# Binding an acidic patch on an Asp23/Gls24 family protein

The surface this antibody Fv covers combines helices, a short strand and adjoining loops. It offers acidic side chains, hydrophobic leucines and exposed backbone groups, and belongs to an Asp23/Gls24 family envelope stress response protein from Mycoplasmatota. Every structure and binding effect here is computed, not measured.

Target: MTIQEIKTIFIDTLSATTGIVKLENPVLDIDIDKVSKDNEEKPLEDYISVTEMNGGYSFVIAVTLLEGVSAKFISSQLFKQLSLVLRKKKIKLINLTIIFKGVTK

Starting Fv: VH: EVQLVESGGGLVQPGGSLKLSCAASGFTVGNFRINWVRQAPGKGLEWVARINAFLRASDTYYADSVKDRFTISRDDSKNTAYLQMNNLKTEDTAVYYCARGRSPGGNSFGYWGQGTLVTVSS VL: QTVVTQEPSLTVSPGGTVTLTCGSSTGAVTTSNDANWVQQKPGQAPRGLIGSRNTRVSGTPARFSGSLLGGKAALTLSGVQPEDEAEYYCLLRHSGVWVFGGGTKLTVL

The predicted pose of the binder on its target:
Amino acid sequence: MTIQEIKTIFIDTLSATTGIVKLENPVLDIDIDKVSKDNEEKPLEDYISVTEMNGGYSFVIAVTLLEGVSAKFISSQLFKQLSLVLRKKKIKLINLTIIFKGVTK
Amino acid sequence: EVQLVESGGGLVQPGGSLKLSCAASGFTVGNFRINWVRQAPGKGLEWVARINAFLRASDTYYADSVKDRFTISRDDSKNTAYLQMNNLKTEDTAVYYCARGRSPGGNSFGYWGQGTLVTVSS
Amino acid sequence: QTVVTQEPSLTVSPGGTVTLTCGSSTGAVTTSNDANWVQQKPGQAPRGLIGSRNTRVSGTPARFSGSLLGGKAALTLSGVQPEDEAEYYCLLRHSGVWVFGGGTKLTVL
Repeated sequence: MTIQEIKTIFIDTLSATTGIVKLENPVLDIDIDKVSKDNEEKPLEDYISVTEMNGGYSFVIAVTLLEGVSAKFISSQLFKQLSLVLRKKKIKLINLTIIFKGVTK
Repeated sequence: EVQLVESGGGLVQPGGSLKLSCAASGFTVGNFRINWVRQAPGKGLEWVARINAFLRASDTYYADSVKDRFTISRDDSKNTAYLQMNNLKTEDTAVYYCARGRSPGGNSFGYWGQGTLVTVSS
Repeated sequence: QTVVTQEPSLTVSPGGTVTLTCGSSTGAVTTSNDANWVQQKPGQAPRGLIGSRNTRVSGTPARFSGSLLGGKAALTLSGVQPEDEAEYYCLLRHSGVWVFGGGTKLTVL
């Protein structure tokens, strides 16, 4: 299974998770002065960091949540849903890191 | 079945305001980007505005010709998108269509409504 | 101001092959411009055909294909049918906004 296919599975899981409204850039300094002025809308896959390790995958994402949604609850729900989807494909979820960038109404 | 139905068109004088509706059925409007596109009588298509969705928040974008006069919005509880048009000019006379992308998060114009006519005339 | 340019009209015989092009005043068209193709028949609302340069919208016949060709977006119709007689618009994305071309009238005779 390719990295791109794994990212597609992740995006489908994100889209089913209530309370996540935006996928953000997980790299803190990527937008300092080098992020292009072209205003190009990047593919959602570019916002997902995936590392293959020890027979499984680790993910890093950054998100904006809907106001009133618990970050702890969302983390638990996303991890659980992603683990179930990957397990059906005999793939291990090693780690999921979620960076919370903000909330919106 | 995916449907988009525009309403709210009519005759308005220059300087007036009008609010168009794009009622969605067969899908959840908040999961898809919604575009407004217009066509003046006997002319080609012109893109007007977009509201984003699907992990891109509800960011809005406008054609230069309507920026600061038109506002696109969405009401998820009514499954409807809107175009608020202020300070209307005769060159805004057109059939206004709403369109949805092929898939959530996609940049396409897959499904279209039948349009609503806006006439700006004194 | 960005201008998107299409052939004003083209003619093709039934069963023939025709390619419509879509150029930008800003330079070569790339995958970043997310080229779309829309069909409009007289008296009807527009119908989406192709998005993201080359992806058919559900219900688009296989004879329609999208590509990049010579720095332009291209729509190729192979095995053209009489019902393909219509106006075809392309649209390109630049800095978050969309620009339509002027449209190509395709005559099938």

HC and LC mark the binder's heavy and light chains, each numbered sequentially; residues without a chain label belong to the target. At the start, HC Leu55 rests against Leu14 and Leu44, while HC Arg33, HC Arg56 and HC Asn107 converge on Glu41.

## Step 1: HC R56K

HC R56K gives a poorer predicted binder than the start. The arginine, in CDR-H2, lies against Glu41 and Leu44, forms a salt bridge with Glu41 and hydrogen-bonds to the Lys42 backbone. Lysine keeps the charge but yields no reliable model of the complex, so charge alone seems insufficient in this setting. The start remains the running best.

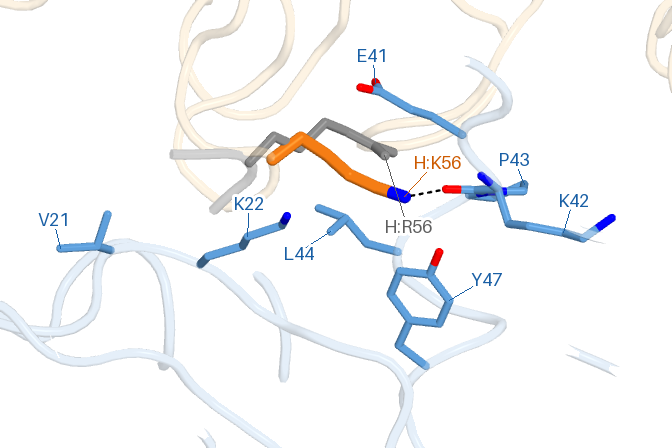
HC R56K near Glu41, Lys42 and Leu44, with the old side chain gray, the new one orange and target residues blue. In every panel, a dashed line is a polar contact in that particular model; the text follows the consensus of the predictions, so the two can differ.

## Step 2: HC F54W, LC R93M

With HC F54W and LC R93M, predicted affinity decreases sharply. HC Phe54 sits against Ser15, and LC Arg93 grazes Asn39, Glu40 and Glu41. The variant cannot be placed with confidence. Extra bulk beside Ser15 or lost positive charge near the glutamates could be responsible.

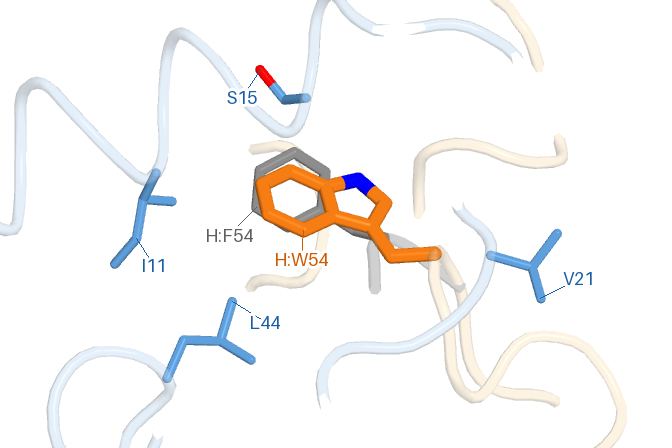
HC F54W overlaid on the earlier pose, near Ile11 and Ser15.

## Step 3: HC R33L, HC L55I, LC G96A

The combination of HC R33L, HC L55I and LC G96A underperforms in silico. Its binding geometry is uncertain, but leucine cannot reproduce the salt bridge from HC Arg33 to Glu41. Isoleucine branches nearer the backbone than HC Leu55 and may fit Leu14 and Leu44 less well. LC Gly96 only brushes Asn39.

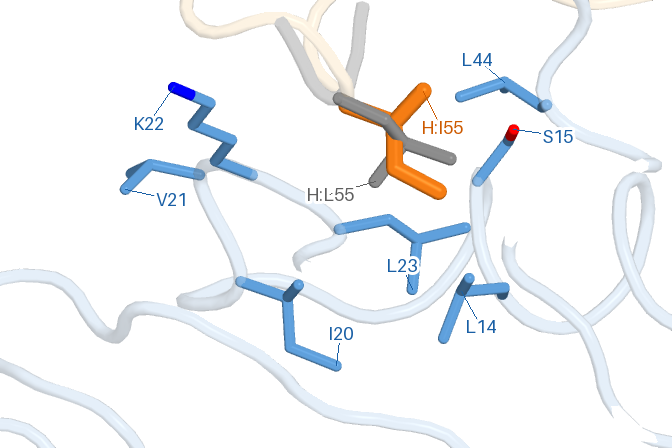
HC L55I beside Leu14, Leu23 and Leu44.

## Step 4: HC N52H, LC S32Y, LC S95G

Together, HC N52H, LC S32Y and LC S95G are expected to reduce affinity. HC Asn52 skims Glu41, LC Ser95 skims Asn39, and LC Ser32 has no lasting contact. With no dependable model of the variant, these marginal contacts leave the loss unexplained.

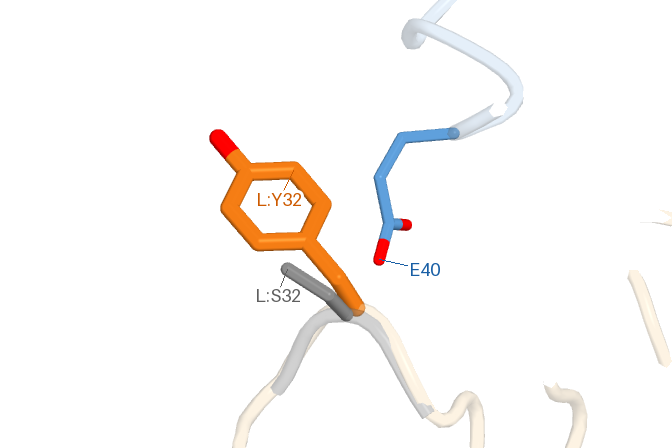
LC S32Y overlaid on the earlier pose, near Glu40.

## Step 5: LC S32K

LC S32K leaves predicted affinity about unchanged. Where serine has no steady partner, this CDR-L1 lysine just reaches Asp38, Asn39 and Glu40, without forming a salt bridge. Elsewhere, HC Pro104 gains contact with Ile11. Merely bringing a charge near acids appears to add little, and the swap is dropped.

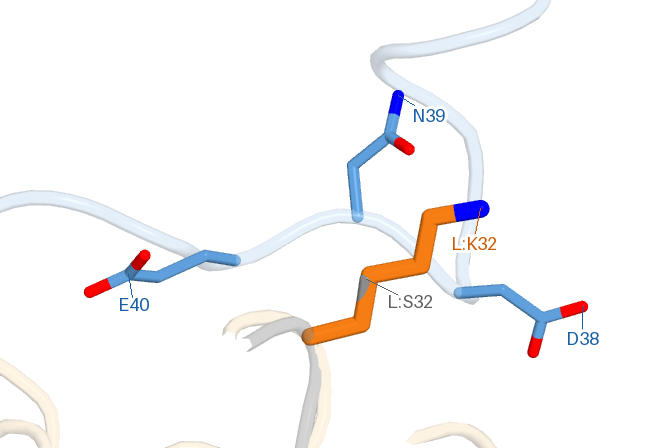
LC S32K near Asp38, Asn39 and Glu40, with the old binder overlaid on the new pose.

## Step 6: HC R56H, LC T55K

Pairing HC R56H with LC T55K makes a poorer predicted binder than the start. No trustworthy pose emerges. Histidine is shorter than arginine and mostly neutral, so it probably cannot maintain the links to Glu41 and the Lys42 backbone. LC Thr55 has no stable contact to lose.

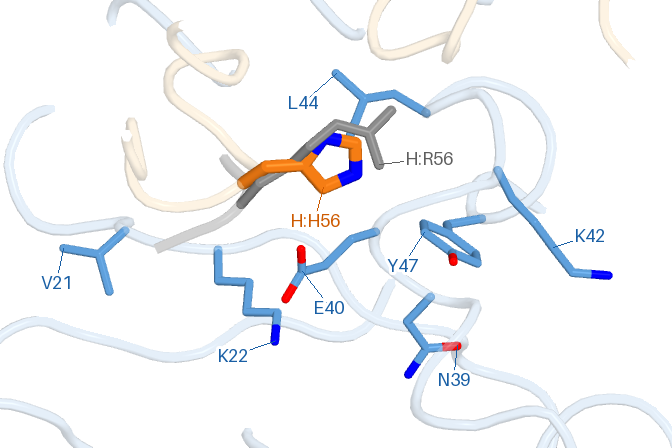
HC R56H near Glu40, Lys42 and Leu44.

## Step 7: HC F54K

HC F54K outperforms the start in silico. Phenylalanine simply leans on Ser15, whereas lysine hydrogen-bonds to its backbone, suggesting that this spot suits a flexible donor better than a ring. Other residues adjust: HC Leu55 now touches Ser15, HC Arg33 bonds to the Glu40 backbone, and HC Arg56 to that of Asn39. This variant becomes the running best.

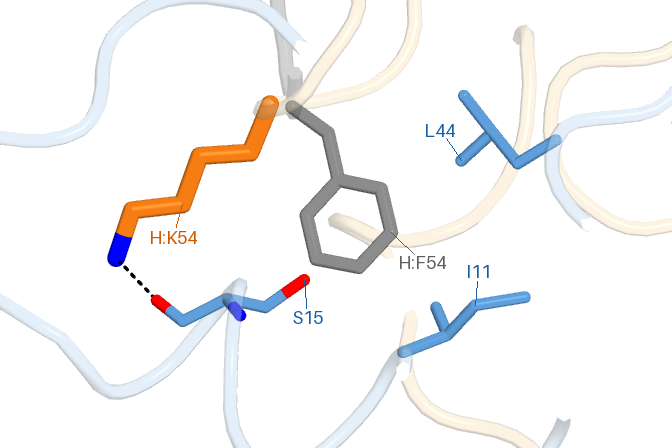
HC F54K beside Ile11, Ser15 and Leu44.

## Step 8: HC K54D, HC R56L

Predicted affinity decreases greatly with HC K54D and HC R56L. In the running best, HC Arg56 hydrogen-bonds to Tyr47 and the backbone of Asn39, Glu40 and Lys42, while HC Lys54 bonds to the Ser15 backbone. The variant has no reliable pose. Neither new side chain can donate those bonds, and aspartate may also be repelled by the acidic surface.

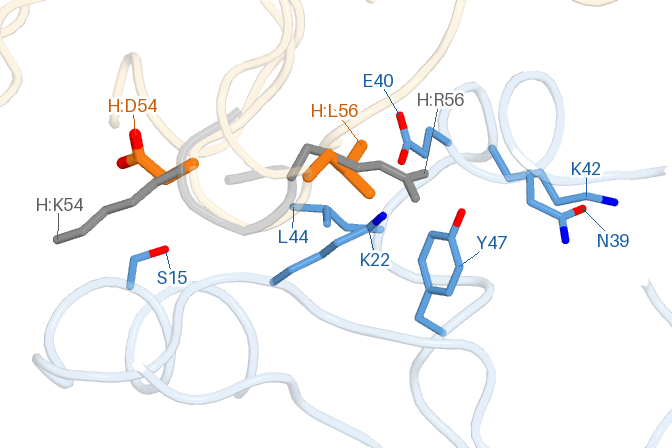
HC K54D and HC R56L with Ser15, Glu40, Lys42 and Tyr47.

## Step 9: HC R33N, HC R56K

HC R33N with HC R56K is a far better predicted binder and becomes the running best. In CDR-H1, HC Asn33 gives up the arginine's contacts with Glu40 and Glu41. HC Lys56 keeps bonds to the Glu40 and Lys42 backbone and stays against Leu44, while HC Ser103 gains a hydrogen bond to Glu45.

The same HC R56K swap loses in step 1, alongside HC Arg33 and HC Phe54. Its effect may depend on those neighbours, or HC R33N may outweigh its cost; the variants cannot separate these readings.

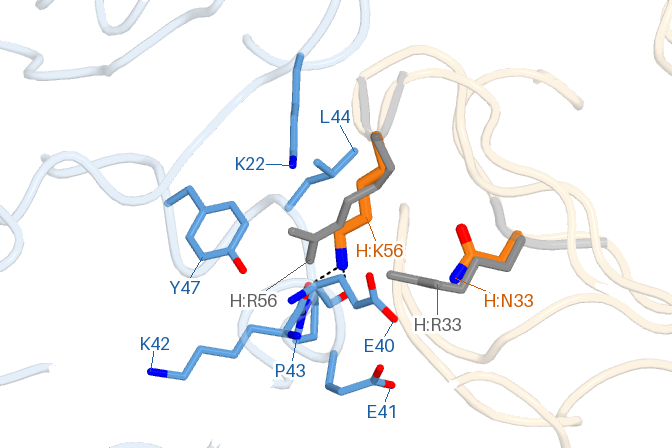
HC R33N and HC R56K near Glu40, Glu41, Lys42 and Leu44.

## Step 10: HC N31R, HC S103G

HC N31R and HC S103G together are expected to reduce affinity substantially. HC Asn31 hydrogen-bonds to Asp12 and Ser15; arginine instead forms a salt bridge with Asp12. Glycine loses the serine's contact with Pro43 and its bond to Glu45. The binder shifts, making new contacts with Lys22, Pro43 and Glu45 but breaking the backbone bond between HC Pro104 and Leu44. The gains apparently do not repay the losses.

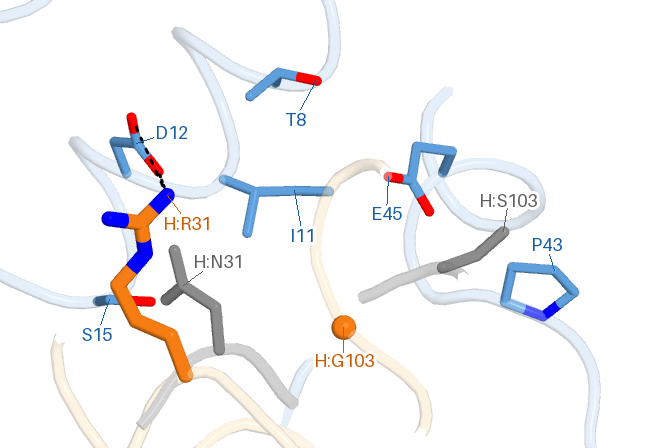
HC N31R and HC S103G with Asp12, Ser15, Pro43 and Glu45.

## Step 11: HC L55W

HC L55W underperforms badly in silico. Leucine nestles among Leu14, Ser15 and Leu44 while its backbone pairs with that of Leu23. The tryptophan variant finds no convincing placement, probably because the large ring cannot fit without disturbing that pairing.

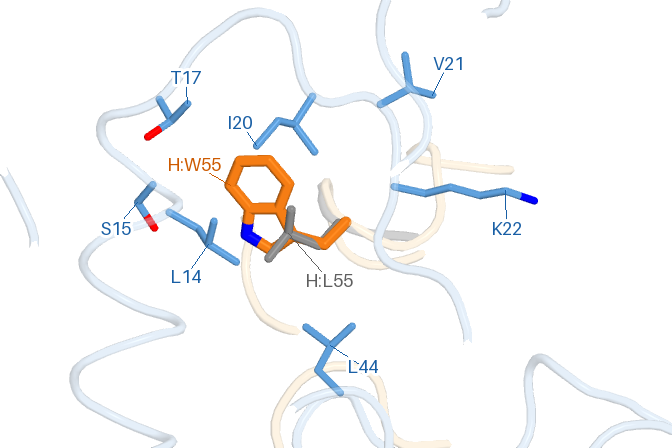
HC L55W among Leu14, Ser15 and Leu44.

## Step 12: HC T28K, HC G105V, LC S32L

A much poorer predicted binder results from HC T28K, HC G105V and LC S32L. In CDR-H3, valine presses on Pro43 and Leu44, which glycine only brushes. However, HC Ser103 loses its bond to Glu45, and HC Pro104 loses Ile11 and its backbone bond to Leu44. Valine may distort the loop, although the other swaps also remove faint contacts and could contribute.

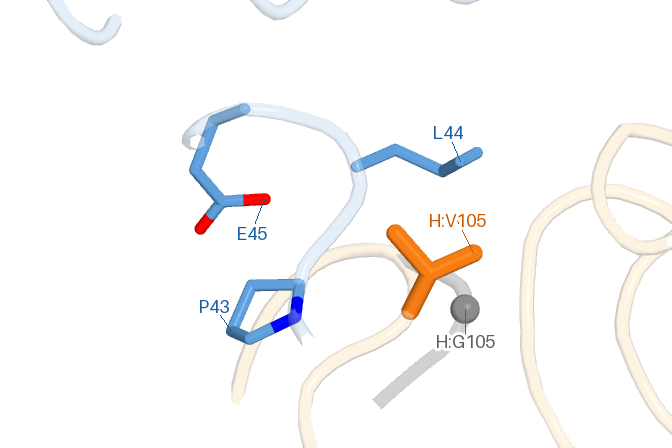
HC G105V beside Pro43, Leu44 and Glu45.

## Step 13: HC N52R

HC N52R roughly matches the running best in silico and is not carried forward. Asparagine has no steady contact here, while arginine forms salt bridges with Glu40 and Glu41 and bonds to the Glu40 backbone. It also approaches Lys22, whose like charge may offset the benefit.

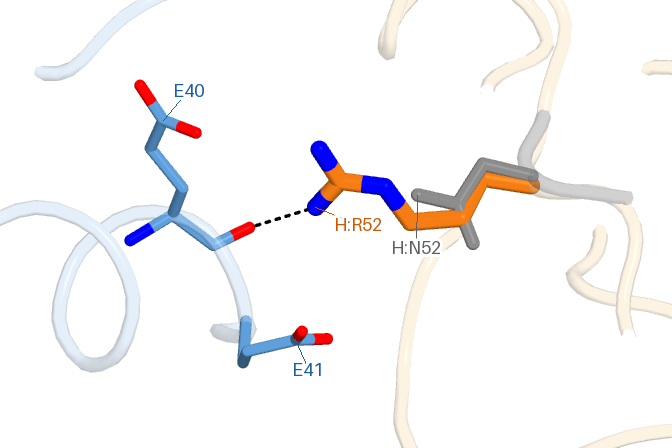
HC N52R with Glu40 and Glu41.

## Step 14: HC L55E, HC S103L, HC N107H

Predicted affinity decreases steeply with HC L55E, HC S103L and HC N107H. The complex cannot be modelled reliably, and each swap is a plausible cause. Glutamate brings charge to the hydrophobic site at Leu14 and Leu44, leucine removes the hydroxyl that bonds to Glu45, and histidine may not reproduce asparagine's bond to Glu41.

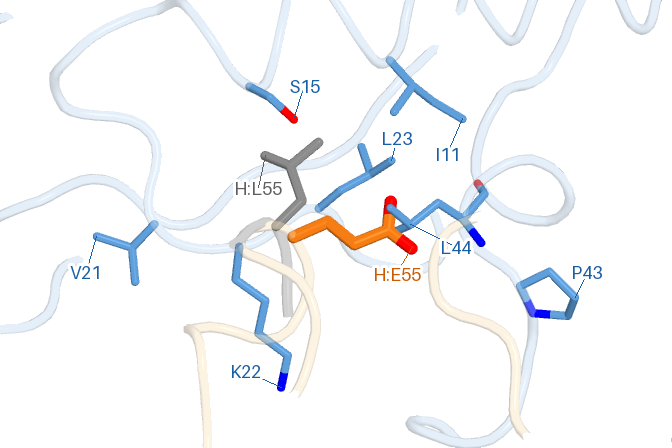
HC L55E overlaid on the earlier pose, near Ser15, Leu23 and Leu44.

## Step 15: HC N52R, HC R102E, LC A35P

Combining HC N52R, HC R102E and LC A35P is expected to enhance affinity, and all are kept. HC Arg52 again engages Glu40 and Glu41, now without the close approach to Lys22. Neither of the other positions contacts the target steadily, before or after. Elsewhere, LC Ser32 bonds to Asp38, LC Arg53 pairs with Asp46 and HC Lys56 meets Tyr47, while HC Ser103 leaves Pro43. Since HC N52R alone changes little, one or both companions probably help indirectly.

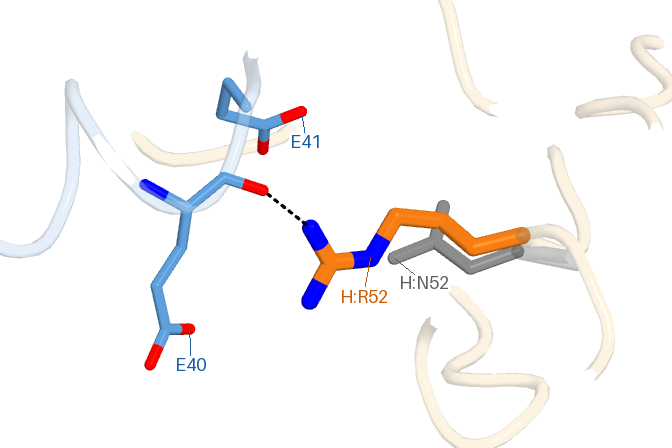
HC N52R beside Glu40 and Glu41.

## What the target wants from a binder

The step 15 design is the overall best, a far better predicted binder than the start. It carries HC R33N, N52R, F54K, R56K and R102E, plus LC A35P.

Final Fv: VH: EVQLVESGGGLVQPGGSLKLSCAASGFTVGNFNINWVRQAPGKGLEWVARIRAKLKASDTYYADSVKDRFTISRDDSKNTAYLQMNNLKTEDTAVYYCARGESPGGNSFGYWGQGTLVTVSS VL: QTVVTQEPSLTVSPGGTVTLTCGSSTGAVTTSNDPNWVQQKPGQAPRGLIGSRNTRVSGTPARFSGSLLGGKAALTLSGVQPEDEAEYYCLLRHSGVWVFGGGTKLTVL

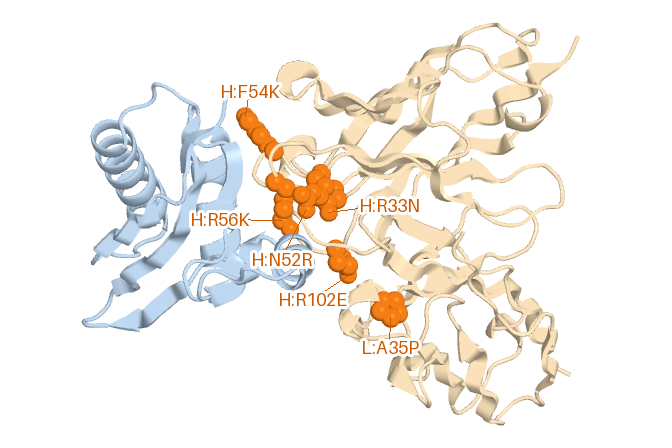
The final complex, with the target pale blue, the binder pale orange and side chains that differ from the start as orange spheres.

The predictions favor an interface centred on CDR-H2. HC Leu55 supplies a medium-sized hydrophobic group for Leu14 and Leu44, and the backbones of HC Leu55 and HC Ala57 pair with the target strand at Leu23 and Val21. Long, positive donors suit HC positions 54 and 56, where they reach the target's backbone.

Around this core, the models favor arginines facing the acids: HC Arg50, HC Arg52 and LC Arg93 at Glu41, and LC Arg53 at Asp46. Small polar side chains suit HC positions 31, 103 and 107, while HC Gly105 may let HC Pro104 hold Ile11 and Leu44.

The predictions argue most directly against a bulky ring at HC position 55. Combined swaps also caution against acids at HC positions 54 and 55, shorter neutral residues at HC position 56, and added bulk at HC positions 103 and 105. An extra salt bridge does not by itself raise predicted affinity, so judge each one by its neighbouring charges and the backbone bonds it leaves intact.